Researcher: The target is an (S)-ureidoglycine aminohydrolase cupin domain-containing protein from Xanthobacter, possibly just one domain of it: MMPMRHRIREAAMTVRSIRFDPRPAVEAASSTTVHEWYQDRTGAFSAGFWASHPCEIAVTYEEDEFCVLIEGTVELTDASGHTETYEAGASFLIPSGFTGTWKSVTAVRKFYVVHLPKAPAAQTSTG

The starting antibody Fv, numbered sequentially along each chain, is: VH: QVQLLESGAELARPGASVKLSCKASGYLFTFYKMQWVRQRPGQGLEWIGAIIPRADYTRYSQKFKGKATLTADTSSSTASMQLSSLASEDSAVYYCARLFKGLDYWGQGTSVTVSS VL: DIQMTQSPSSLSASLGGKVTITCKANQDIIKFLAWYQHKPGKGPRLLIYYASLLFSGISSRFSGSGSGRDYSFSISNLEPEDAATYYCLQFLKSPWTFGGGTKLEIK

Modeller: All the structures and binding changes here are computational predictions, not observations.

Researcher: What does light-chain Tyr50Leu do? That CDR-L2 tyrosine rests against target Thr101.

Modeller: The mutant is a better predicted binder and becomes the parent. Leucine keeps Thr101 and adds target Glu56, Ile57 and Ala58, although light-chain Phe32 loses target Val59. A compact, branched side chain probably fits this strand surface better than a flat ring.

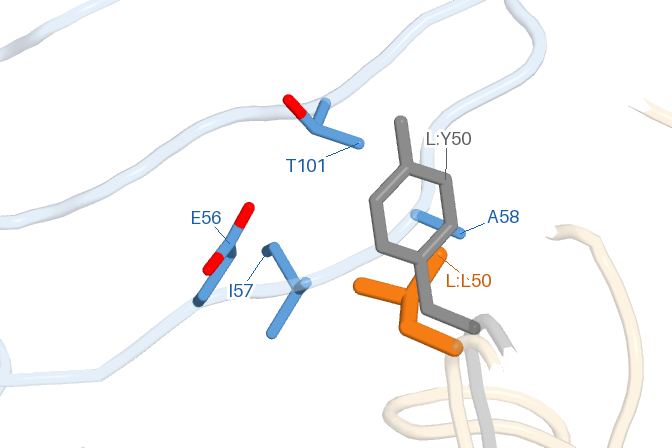
Light-chain Tyr50Leu beside target Glu56, Ile57, Ala58 and Thr101, with the old side chain gray, the new one orange and target residues blue. In every panel, a dashed line is a polar contact in that particular model; some don't hold up in repeat predictions, and the text doesn't count them.

Researcher: What about heavy-chain Arg54Lys + Arg59Asp with light-chain Leu50Gly? In CDR-H2, Arg54 contacts target Gln39 and Gly43 and forms a salt bridge with Glu63, while Arg59 touches target Gly127. Leu50 has the contacts just described.

Modeller: The modelled interaction gets far weaker, so the parent stays. The mutant has no reliable pose from which to read contacts. Glycine discards the leucine's packing, and aspartate may be repelled by nearby target glutamates, but the effects cannot be separated.

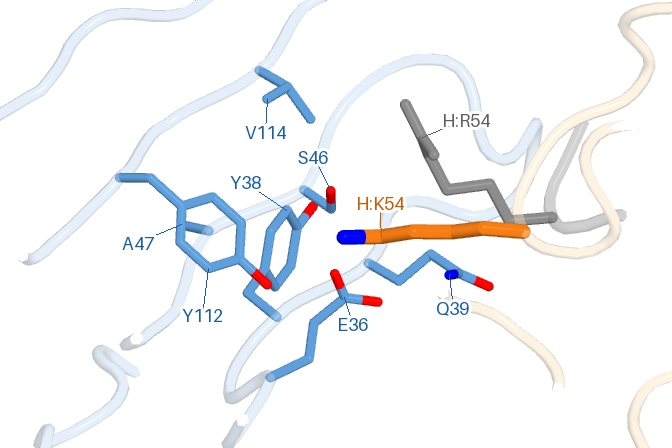
Heavy-chain Arg54Lys, laid onto the parent's pose, near target Glu36, Gln39 and Tyr112.

Researcher: And heavy-chain Thr30Arg with light-chain Phe91Tyr? Thr30, in CDR-H1, only grazes target Glu36 and Gln39. Phe91, in CDR-L3, lies against target Ala58.

Modeller: This pair is expected to enhance affinity, and both edits carry forward. Arg30 packs against both its target neighbours, with a salt bridge to Glu36 and a hydrogen bond to Gln39, while Tyr91 simply keeps Ala58. Heavy-chain Arg54 loses some packing and light-chain Tyr49 a hydrogen bond. The arginine's reach and charge are the likelier source of the gain, though neither edit is isolated.

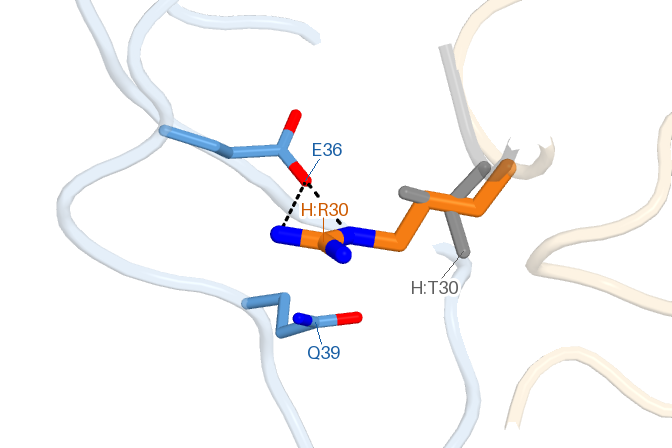
Heavy-chain Thr30Arg with target Glu36 and Gln39.

Researcher: How does light-chain Phe32Leu fare? This CDR-L1 ring covers target Ala58, Thr99 and Gly100.

Modeller: It underperforms in silico and is dropped. Leucine retains Ala58 and Gly100 but misses Thr99, and heavy-chain Tyr57 comes away from target Ala119. A broad ring seems to cover these small residues more fully.

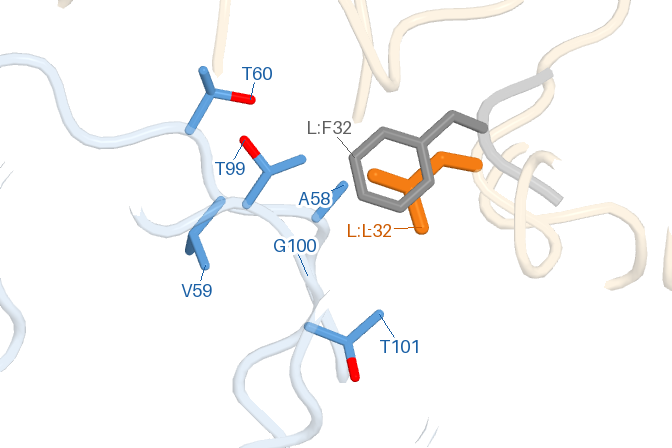
Light-chain Phe32Leu with target Ala58, Thr99, Gly100 and their neighbours.

Researcher: Take heavy-chain Leu28Gln + Tyr32Phe with light-chain Leu53Met. In CDR-H1, Leu28 leans on target Val34 and Tyr32 hydrogen-bonds to target Thr32. Leu53, in CDR-L2, meets target Glu56.

Modeller: The modelled interaction gets stronger, making this the parent. Gln28 still packs against Val34 and now hydrogen-bonds to its backbone, whereas Phe32 and Met53 only brush their partners. Heavy-chain Phe31 trades target Trp50 and Tyr112 for Glu36, heavy-chain Arg54 gains a backbone hydrogen bond to target Gln39, and light-chain Phe32 reaches target Thr101. Glutamine's amide plausibly suits an exposed strand backbone, but the credit belongs to the set.

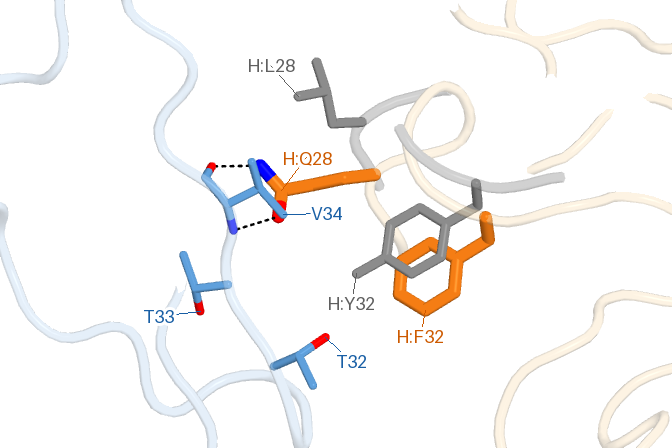
Heavy-chain Leu28Gln + Tyr32Phe beside target Thr32, Thr33 and Val34.

Researcher: What happens with heavy-chain Tyr57Val + Phe100Gly? Tyr57, in CDR-H2, spans target Glu62, Leu116 and Ala119. Phe100, in CDR-H3, sits on target Thr32 and Ile57.

Modeller: That mutant is a much poorer predicted binder, and the parent stands. Valine only skims Leu116, glycine makes no lasting contact, and heavy-chain Arg54 loses its bond to target Gln39. Removing two rings probably leaves both patches uncovered.

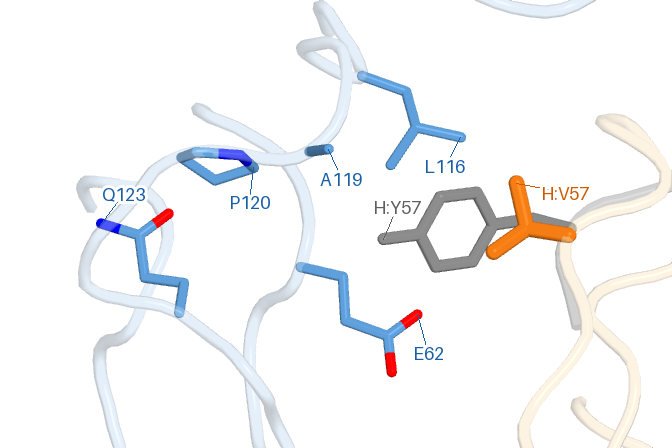
Heavy-chain Tyr57Val near target Glu62, Leu116 and Ala119.

Researcher: Consider heavy-chain Gln28Phe + Arg30Tyr + Thr58Gln. Gln28 bonds to the target's Val34 backbone, and Arg30 to its Glu36 and Gln39. Thr58, in CDR-H2, has no stable contact.

Modeller: These edits are expected to reduce affinity sharply, so none is kept. Phe28 lies against Val34 and Glu36 but cannot make the amide's hydrogen bond. Tyr30 hydrogen-bonds to Glu36, without the salt bridge or the link to Gln39, and Gln58 stays clear of the target. Added ring packing seems a poor exchange for those polar interactions.

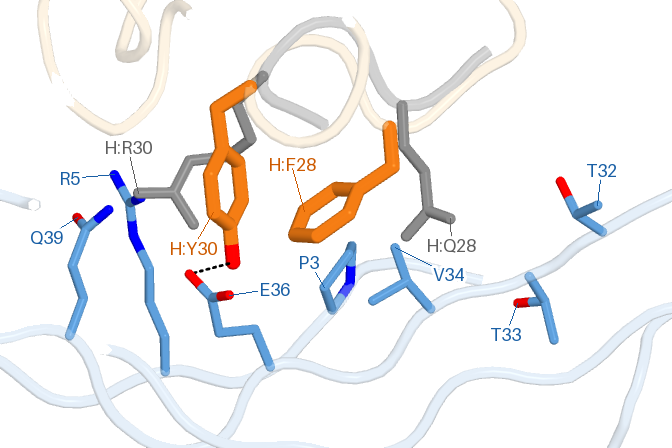
Heavy-chain Gln28Phe + Arg30Tyr with target Val34, Glu36 and Gln39.

Researcher: And heavy-chain Arg30Thr + Phe32Tyr + Tyr57Arg? The first two restore starting residues, where Arg30 holds target Glu36 and Gln39 and Phe32 grazes target Thr32. Tyr57 covers target Glu62, Leu116 and Ala119.

Modeller: In silico it underperforms by a wide margin, leaving the parent in place. Thr30 loses touch with the target, while Tyr32 regains its hydrogen bond. Arg57 keeps Leu116 and Ala119, bonds to the target's Pro117 backbone and forms a salt bridge with Glu62. However, heavy-chain Lys33 loses its own bridge to Glu62, and heavy-chain Arg54 switches from target Glu63 to Glu36. The new charge may merely displace an existing partner, on top of the loss of Arg30.

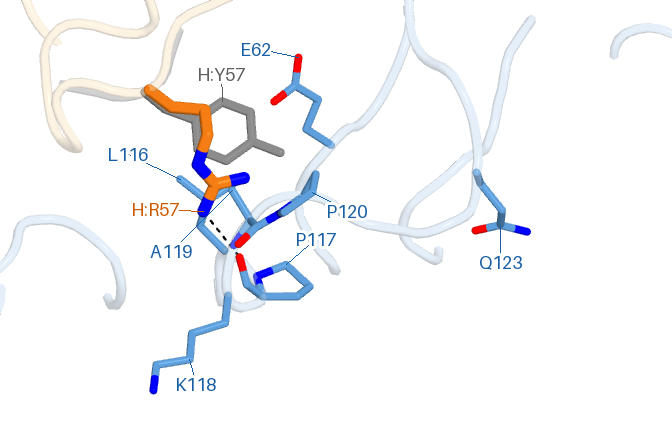
Heavy-chain Tyr57Arg among target Glu62, Leu116, Pro117 and Ala119.

Researcher: What of heavy-chain Phe32Ile + Arg59Ser + Phe100Met? Phe32 brushes target Thr32, Arg59 now has a salt bridge to target Glu62 and touches Ser125, and Phe100 rests on target Thr32 and Ile57.

Modeller: Predicted binding is far weaker, and the mutant is set aside. Ile32 and Ser59 make no persistent contacts, and Met100 keeps only Thr32. Lost packing and the lost salt bridge could both contribute.

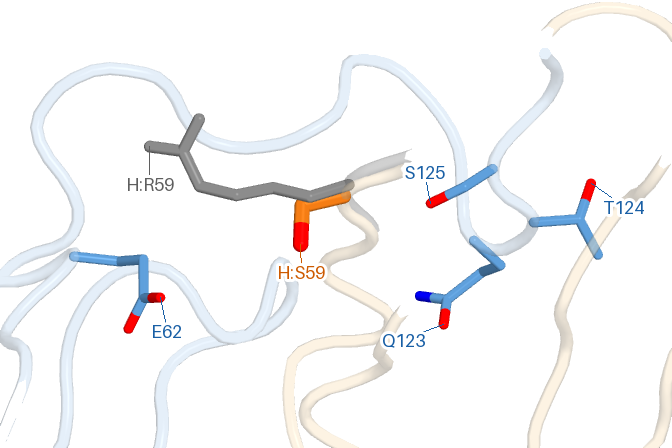
Heavy-chain Arg59Ser near target Glu62 and Ser125.

Researcher: How about heavy-chain Arg30Lys + Phe31Glu with light-chain Tyr49Asn? Arg30 pairs with target Glu36 and Gln39, and Phe31 lies on target Val34 and Glu36. Tyr49, in the framework, hardly reaches target Glu56.

Modeller: The result is a far poorer predicted binder, so the parent is unchanged. No trustworthy pose emerges. Replacing a ring with a negative charge beside Glu36 is a plausible cause, but the other edits may matter too.

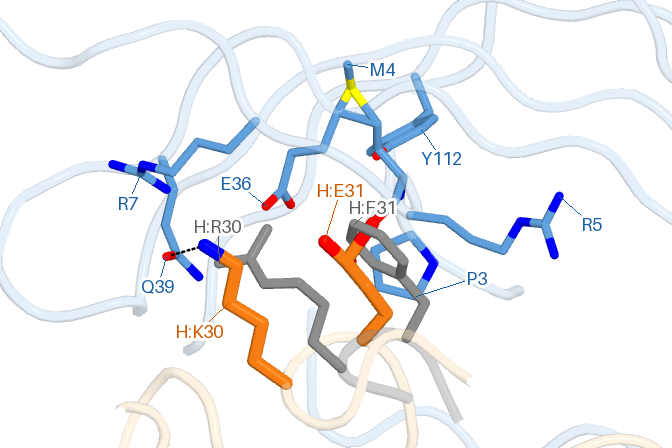
Heavy-chain Arg30Lys + Phe31Glu with target Glu36, Gln39 and Tyr112.

Researcher: What does heavy-chain Gln28Asn + Phe100Met give? Gln28 bonds to the target's Val34 backbone, and Phe100 contacts its Thr32 and Ile57.

Modeller: The modelled interaction gets weaker, and neither edit is adopted. Asparagine, one carbon shorter, loses the hydrogen bond, and methionine again misses Ile57. The pose shifts, returning heavy-chain Phe31 to target Trp50 and Tyr112. Similar chemistry apparently is not enough without the same reach and shape.

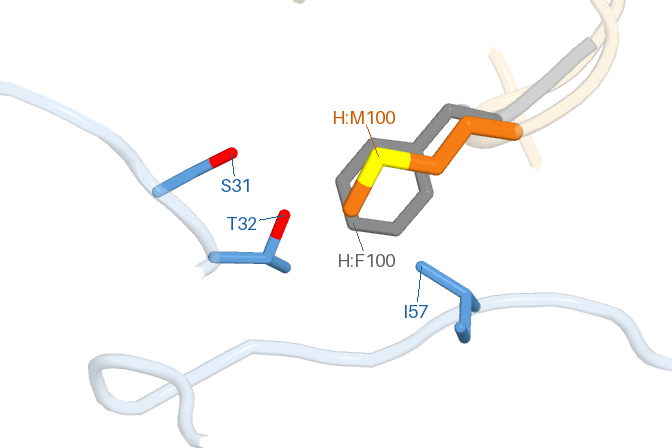
Heavy-chain Phe100Met beside target Ser31, Thr32 and Ile57.

Researcher: And heavy-chain Lys101Met alone? This CDR-H3 lysine just skims target Cys55 and Ile57.

Modeller: Predicted affinity is essentially unchanged, so the parent keeps its lysine. Methionine brushes the same residues plus target Ser31. The position seems too peripheral for its charge to matter much.

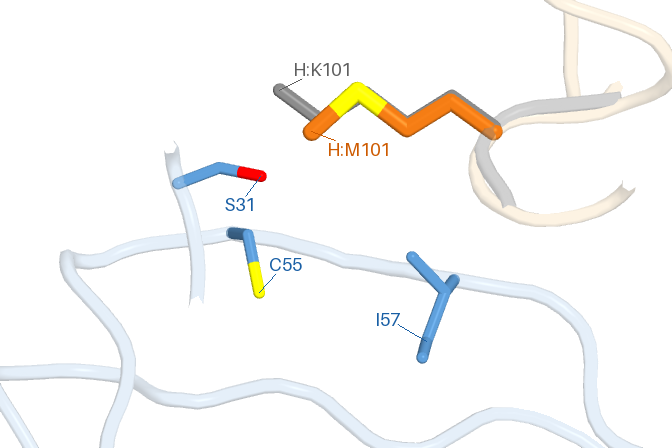
Heavy-chain Lys101Met near target Ser31, Cys55 and Ile57.

Researcher: Take heavy-chain Ala55Tyr + Arg59Ser with light-chain Ile30Leu. Ala55, in CDR-H2, touches target Gly43, and Arg59 contacts target Glu62 and Ser125. Ile30, in CDR-L1, meets target Ala79.

Modeller: It performs about like the parent in silico and does not replace it. Tyr55 hydrogen-bonds to target Glu63 and packs against Val114 and Leu116. Ser59 gives up the salt bridge, and Leu30 keeps Ala79. The pose shifts, with heavy-chain Arg54 leaving Glu63 for target Glu36 and Tyr112. Gains and losses may cancel, which suggests Arg59 is not indispensable.

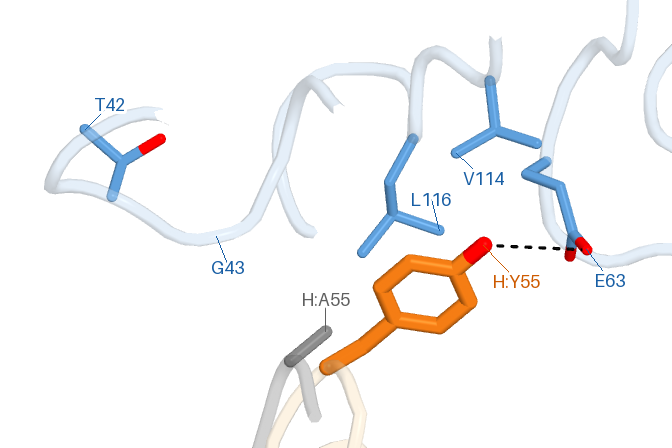
Heavy-chain Ala55Tyr with target Gly43, Glu63, Val114 and Leu116.

Researcher: What does light-chain Leu50Tyr do in this parent? The leucine touches target Glu56, Ile57, Ala58 and Thr101.

Modeller: Restoring the tyrosine is expected to reduce affinity greatly, so leucine stays. The ring contacts Ala58 and Thr101 but not Glu56 or Ile57, although light-chain Met53 settles against Glu56. Single edits in both directions now favor leucine, probably for its closer fit.

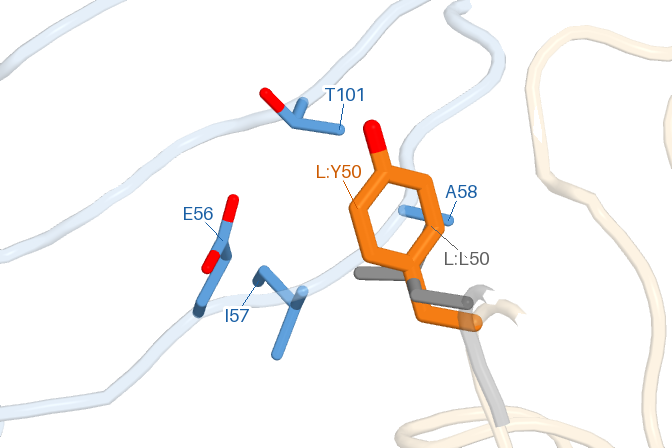
Light-chain Leu50Tyr beside target Glu56, Ile57, Ala58 and Thr101.

Researcher: Which design is best overall?

Modeller: The one with heavy-chain Leu28Gln + Thr30Arg + Tyr32Phe and light-chain Tyr50Leu + Leu53Met + Phe91Tyr. It is a far better predicted binder than the start, with a confidently modelled interface: VH: QVQLLESGAELARPGASVKLSCKASGYQFRFFKMQWVRQRPGQGLEWIGAIIPRADYTRYSQKFKGKATLTADTSSSTASMQLSSLASEDSAVYYCARLFKGLDYWGQGTSVTVSS VL: DIQMTQSPSSLSASLGGKVTITCKANQDIIKFLAWYQHKPGKGPRLLIYLASMLFSGISSRFSGSGSGRDYSFSISNLEPEDAATYYCLQYLKSPWTFGGGTKLEIK

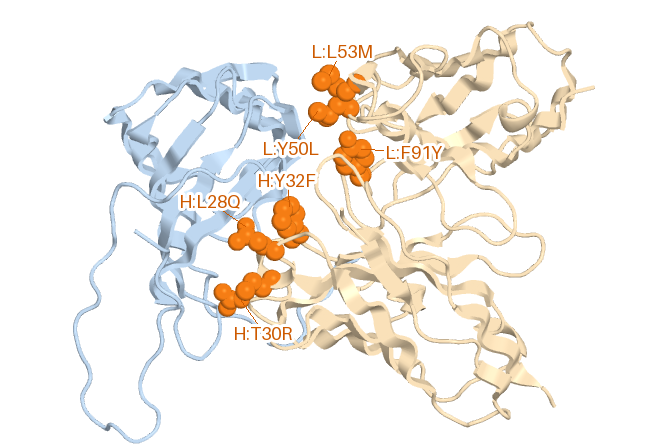
The whole final complex, with the target pale blue, the binder pale orange and side chains that differ from the start as orange spheres.

Researcher: What does this target want from a binder?

Modeller: The clearest predicted preferences are on the light chain: a branched leucine at 50 against target Glu56 to Ala58, and a phenylalanine ring at 32 over target Thr99 and Gly100.

On the heavy chain, where the evidence comes from combined edits, the predictions favor glutamine at 28 to reach the target's Val34 backbone and arginine at 30 for its Glu36 and Gln39. They also favor keeping rings at 31, 57 and 100, against target Val34, Leu116 and Ile57 respectively. Heavy-chain Lys33, Arg54 and Arg59 pair with target Glu62 and Glu63, though Arg59 looks negotiable, as does the peripheral Lys101.

The predictions argue against shrinking those rings, placing acidic residues near the target's glutamates, swapping the polar contacts at heavy-chain 28 and 30 for bulk, or adding a salt bridge at the expense of an existing one.